# Interface substitutions in a nanobody against the calcium uniporter protein

The target was the calcium uniporter protein from Obtectomera.

Target sequence: MFYSLVPEVSVTYRRGLPVITVPLPSRRERCRFTLRPVSQTVGDLLEQVKAEDRGVERAVALAADERVRIASSDTVESLLENDFRLLINDIEYYVKSPTQVCTLVI

Starting nanobody, numbered sequentially rather than by an antibody scheme: DVQLQASGGGSVQAGGSLRLSCVASQNIDDFAFMGWYRQVPGSQRERVALISSDDTSYAGSVEGRFTISRDNAKNSIYLQMNNLKPEDSAVYYCRALGYGSYWGQGTQVTVSS

All structures and binding effects described here were predicted by computation, and none was measured.

(1) The starting design served as the initial reference. S52→L/D55→I altered its CDR2, where S52 grazed target V38, and D55 lay against target V38 and S39, hydrogen-bonding to the latter. The modelled interaction got weaker. No reliable pose emerged, but isoleucine cannot form a side-chain hydrogen bond, which may have contributed.

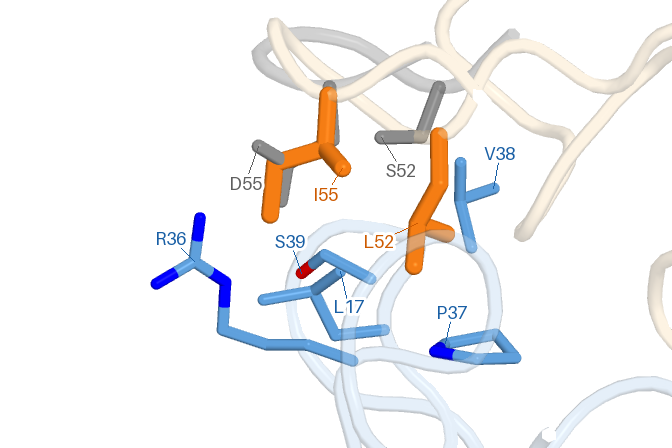
S52→L/D55→I overlaid on the reference pose near target R36, V38 and S39, with old side chains gray, new ones orange and target residues blue. The close-ups each come from a single predicted structure, whose polar contacts are dashed; the description keeps to bonds found in a majority of the models.

(2) L97→Y/S101→K replaced two CDR3 residues that touched target T99, with L97 also reaching target P98. Predicted strength was essentially unchanged, and the reference was kept. The mutant could not be placed with confidence, so this apparent tolerance of larger side chains went unexplained.

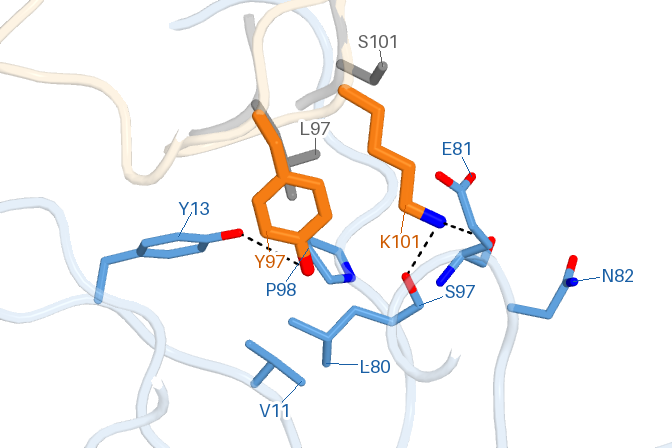
L97→Y/S101→K beside target Y13, L80, E81 and P98.

(3) S52→Y/D55→Q returned to the CDR2 pair facing target V38 and S39. The result was a weaker modelled interaction with an uncertain pose. Tyrosine may have crowded the loop, or glutamine may have been a poor replacement for the shorter, charged aspartate.

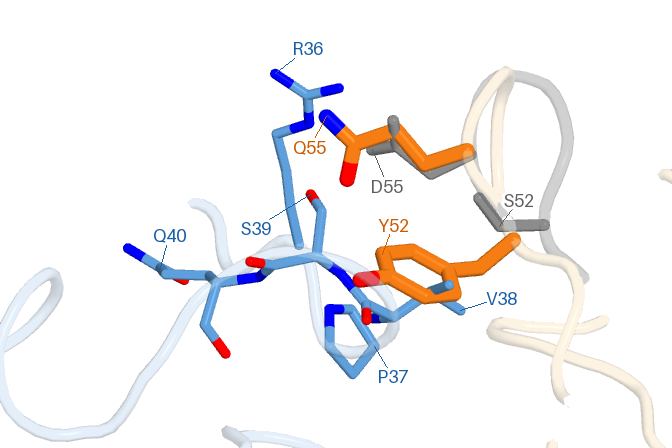
S52→Y/D55→Q overlaid on the reference pose near target V38, S39 and Q40.

(4) In L50→K/G100→V, the original CDR2 leucine rested on target V38 and E77, and the CDR3 glycine shared a backbone hydrogen bond with target P98. The modelled interaction weakened, and no dependable contacts could be assigned. Lysine may have suited the nonpolar target V38 poorly despite the nearby acid, or the new valine may have restricted CDR3.

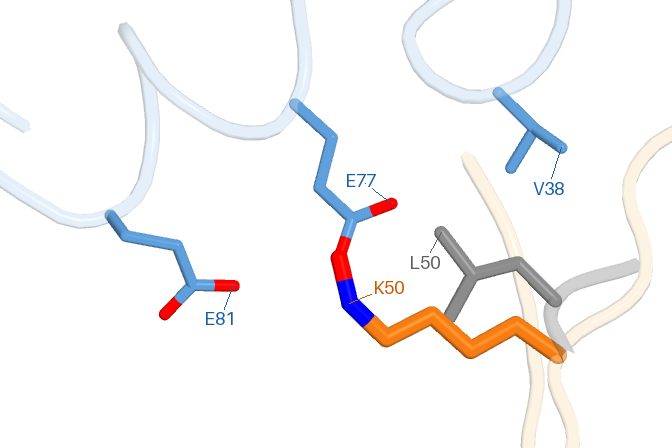
L50→K with target V38, E77 and E81.

(5) D54→T/R95→K changed two salt-bridging residues: D54 in CDR2 paired with target R36, and R95 in CDR3 with target E77 and E81. The modelled interaction got stronger, and this mutant became the reference. T54 only brushed target L17 and R36, K95 bridged to E81 alone, and binder S57 gained a hydrogen bond to the backbone of target V38. A better-seated CDR2 may have outweighed the lost salt bridges.

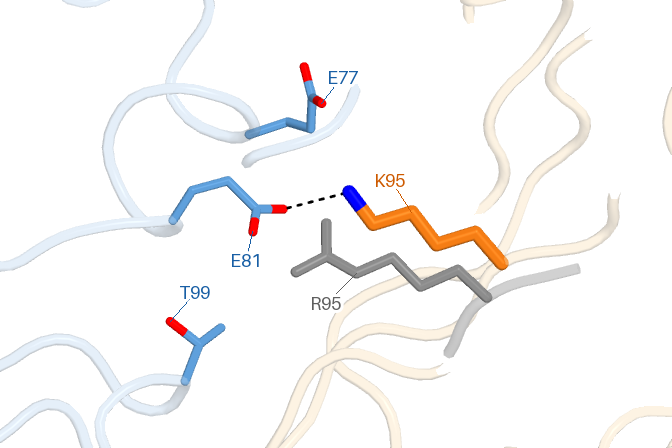
R95→K with target E77, E81 and T99.

(6) F33→E/G100→A replaced the CDR1 ring lying on target P37, V38 and E77, together with the glycine bonded to target P98. A much weaker modelled interaction followed. Although the pose was unresolved, glutamate plausibly sacrificed nonpolar packing and was repelled by target E77 and E81; the alanine may also have contributed.

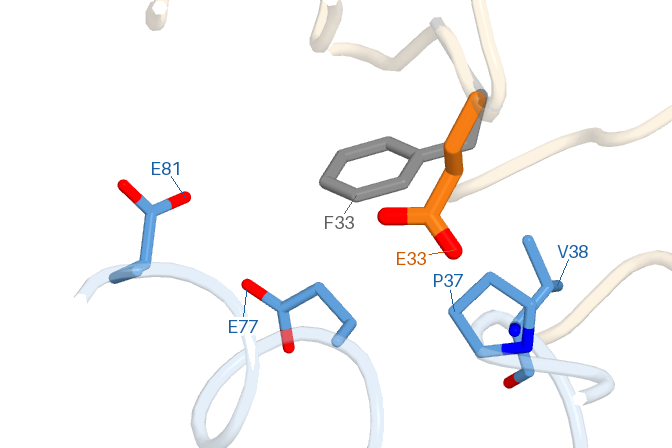
F33→E overlaid on the reference pose near target P37, V38, E77 and E81.

(7) S57→D/G100→V involved two residues that hydrogen-bonded to the target backbone, S57 of CDR2 at V38 and G100 at P98. The modelled interaction weakened sharply, leaving no trustworthy pose. Aspartate cannot donate a hydrogen bond as serine does, and valine lacks glycine's flexibility, so either could have been responsible.

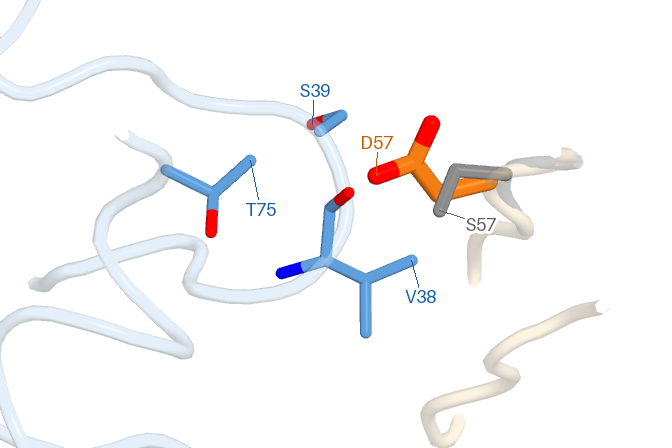
S57→D overlaid on the reference pose near target V38, S39 and T75.

(8) F33→H/L50→F exchanged two side chains that both contacted target V38 and E77. The predicted interaction was far weaker, and its geometry uncertain. A more polar ring at 33 and a bulkier residue at 50 may have disturbed their shared packing.

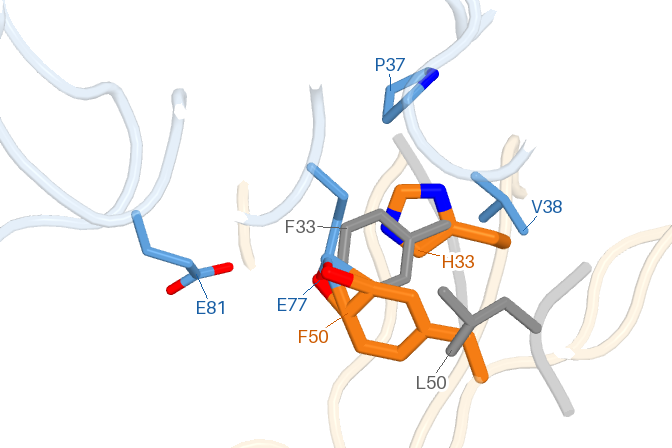
F33→H/L50→F with target P37, V38, E77 and E81.

(9) S53→H/S101→L replaced a CDR2 serine at the fringe of target R15 and L17 and a CDR3 serine resting on target T99. The modelled interaction strengthened, and both substitutions were carried forward. H53 lay against target G16, and L101 kept the T99 contact. Binder K95 gained a bridge to target E77, and L97 reached target E81. The larger side chains probably filled the interface better, although their contributions were not separated.

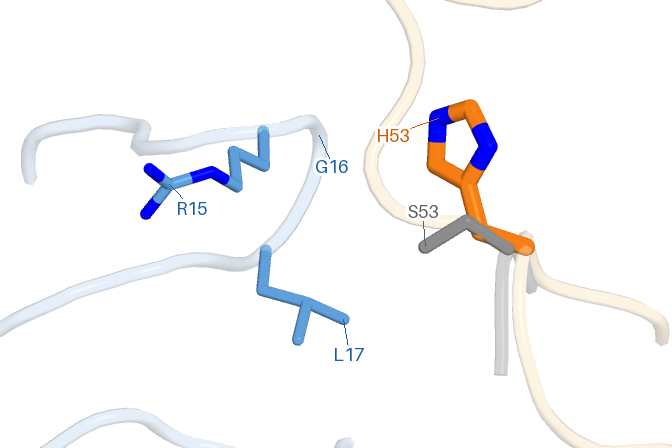
S53→H with target R15, G16 and L17.

(10) K95→R/G98→T altered CDR3, where K95 bridged target E77 and E81 and the G98 backbone hydrogen-bonded to target Y13. This mutant was predicted to interact more weakly. Those bonds survived and binder L97 gained target P98, but packing was lost from binder A32, H53 and L97 to target Y13, G16 and E81, respectively. Such scattered losses suggested a shift in the whole binder's seating.

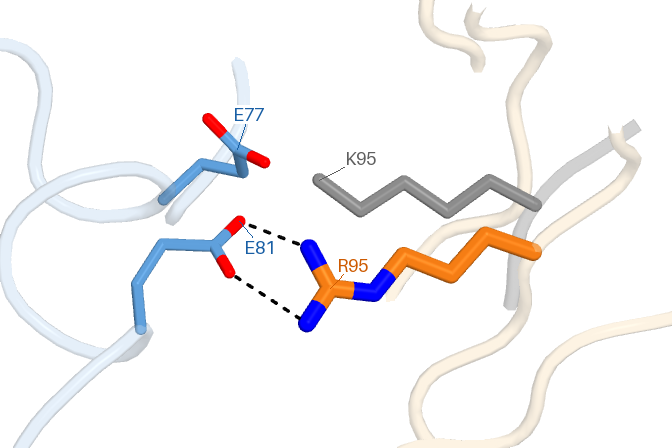
K95→R with target E77 and E81.

(11) G98→T/L101→S changed the glycine bonded to target Y13 and the leucine covering target T99. The modelled interaction got weaker. T98 preserved the backbone bond, and S101 still touched T99 while hydrogen-bonding to target E81. That gain apparently failed to offset the loss of the K95 bridge to target E77 and the G100 bond to target P98.

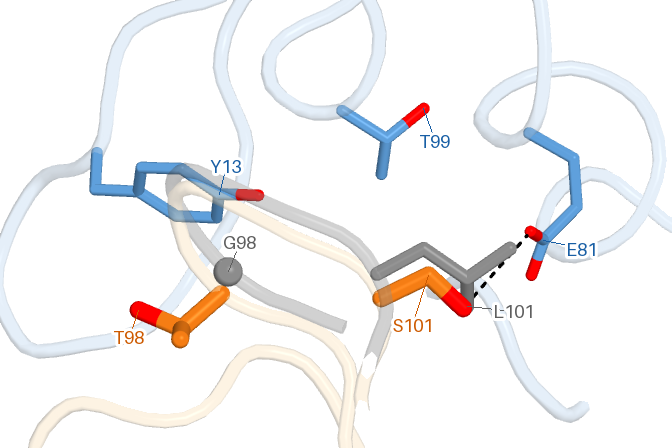
G98→T/L101→S with target Y13, E81 and T99.

(12) F31→Y/G98→T added a hydroxyl to a CDR1 ring that skimmed target G16 and again replaced the glycine bonded to target Y13. Predicted strength fell steeply. Without a credible pose, the contacts offered no explanation.

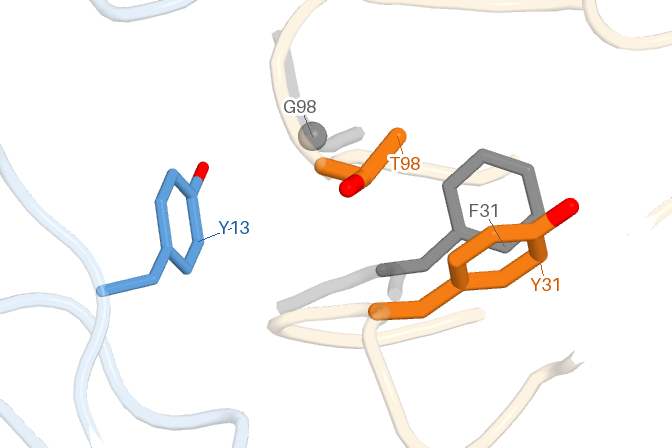
F31→Y/G98→T with target Y13.

(13) F31→Y/T54→G affected two marginal contacts, F31 with target G16 and T54 with target L17 and R36. The modelled interaction grew stronger, making this the reference. Y31 remained peripheral, G54 had no persistent contact, and binder H53 gained packing against target L17. Binder F33 lost target V38, while Y37 and K95 lost their bonds to target E77. Glycine may have let CDR2 settle, but the contacts did not clearly explain the gain.

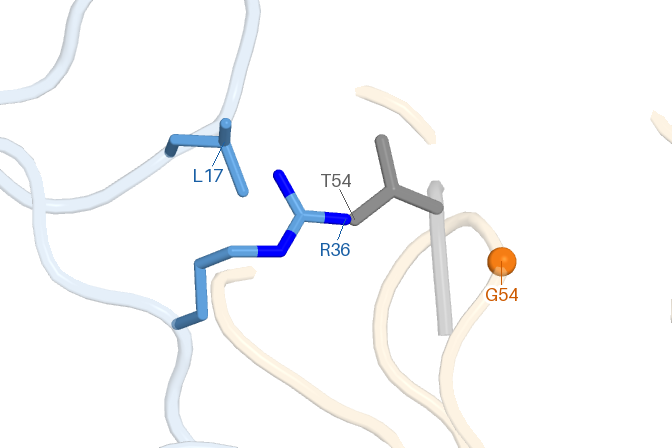
T54→G with target L17 and R36.

(14) A32→P/L101→I replaced the CDR1 alanine nestled against target Y13 and P18 and the leucine on target T99. The modelled interaction became much weaker, with no well-defined pose. Proline constrains the backbone and removes its amide hydrogen, which may have distorted CDR1, though an effect of isoleucine could not be excluded.

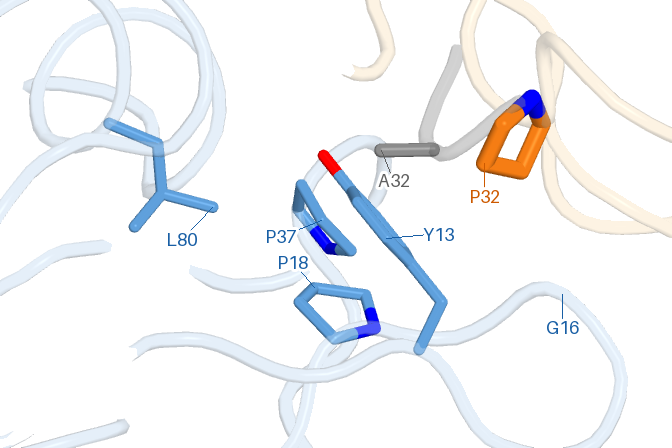
A32→P with target Y13, G16 and P18.

(15) In H53→Q/G100→H, the original histidine touched target G16 and L17 and hydrogen-bonded to the G16 backbone, while G100 bonded to target P98. A large weakening was predicted, and the binder's placement was unclear. Glutamine may have failed to reproduce the ring's packing, or position 100 may have had little room for a side chain.

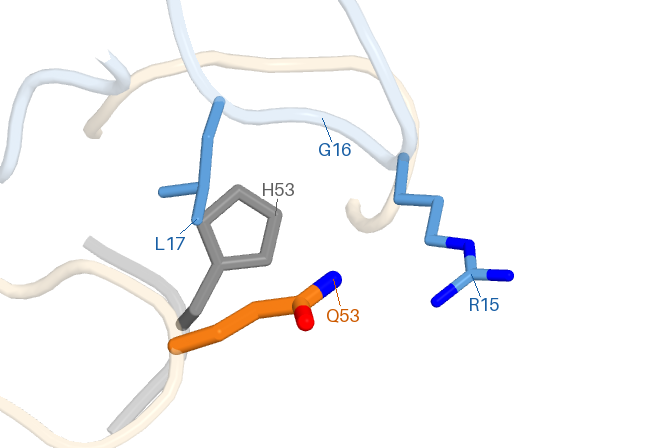
H53→Q with target R15, G16 and L17.

(16) S52→G/D55→M changed two residues that rested on target V38, with D55 also hydrogen-bonding to target S39. The modelled interaction was far weaker and had no settled pose. Loss of the aspartate's polar contact was a plausible cause, consistent with mutants 1 and 3, but position 52 had changed each time as well.

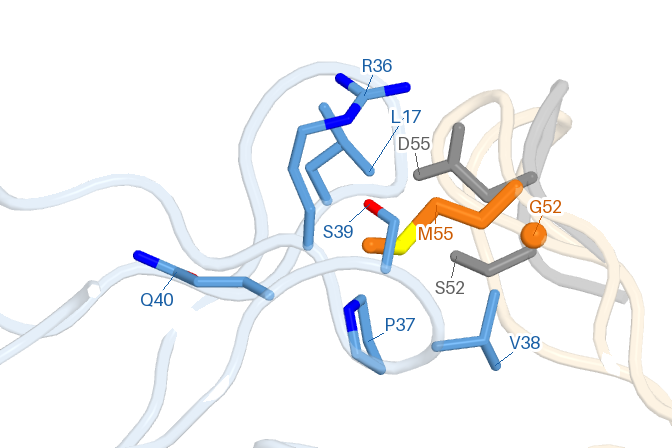
S52→G/D55→M overlaid on the reference pose near target R36, V38 and S39.

(17) I51→Y/G98→T replaced a CDR2 isoleucine with no stable target contact and the glycine bonded to target Y13. The modelled interaction got much stronger, and the mutant became the reference. Y51 grazed target V38, T98 kept the Y13 bond, and the H53 backbone gained a hydrogen bond to target R36. Binder A32 lost its packing on target Y13, and G100 its bond to target P98. Because G98→T had accompanied three weaker mutants, reshaping of CDR2 by Y51 was plausible, but neither substitution was tested alone.

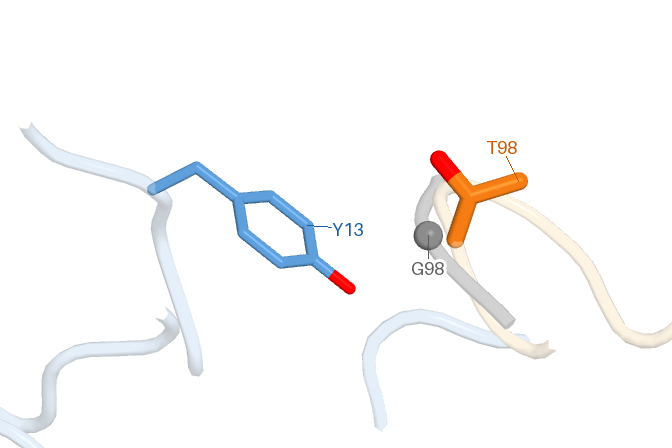
G98→T with target Y13.

(18) Y31→N/Y99→L replaced two tyrosines: Y31 in CDR1 shared a backbone hydrogen bond with target G16, and Y99 in CDR3 lay against target Y13. The modelled interaction weakened greatly, and no reliable pose was obtained. Leucine may have lost aromatic packing, or the ring at 31 may have been supporting the shape of CDR1.

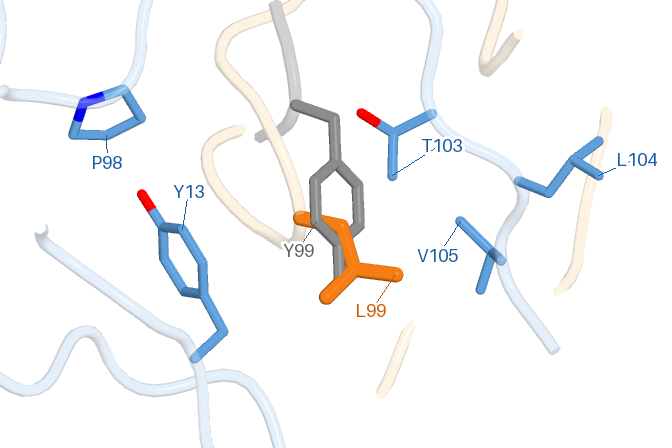
Y99→L with target Y13, P98 and L104.

Mutant 17 was the best design overall, with a confidently modelled interface and a far stronger predicted interaction than the start. It carried F31→Y/I51→Y/S53→H/D54→G/R95→K/G98→T/S101→L.

Final sequence: DVQLQASGGGSVQAGGSLRLSCVASQNIDDYAFMGWYRQVPGSQRERVALYSHGDTSYAGSVEGRFTISRDNAKNSIYLQMNNLKPEDSAVYYCKALTYGLYWGQGTQVTVSS

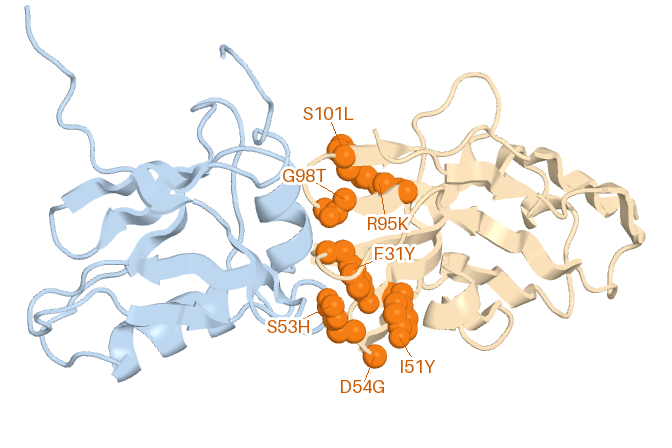
The final complex, with the target pale blue, the binder pale orange and side chains that differ from the start as orange spheres.

Taken together, the predictions favored a binder that engaged this target with all three loops. In CDR1, they favored an aromatic residue at 31 with its backbone bonded to target G16, a small alanine at 32 against target P18, and phenylalanine at 33 against target E77 and E81. In CDR2, leucine at 50 and serine at 52 covered target V38, histidine at 53 engaged target G16, L17 and R36, and aspartate at 55 bonded to target R36 and S39. Tyrosine at 51 and glycine at 54 accompanied gains despite little direct contact, perhaps through loop shape.

In CDR3, the favored arrangement set a positive charge at 95 against target E81, leucines at 97 and 101 around target T99, and the backbone of 98 and an aromatic ring at 99 against target Y13. The predictions disfavored mutants with proline at 32, polar or acidic residues at 33, charge or extra bulk at 50, aspartate at 57, or replacements of H53, G100, the S52/D55 pair or the Y31/Y99 pair. Since substitutions always came in pairs, each single-position preference remained an inference.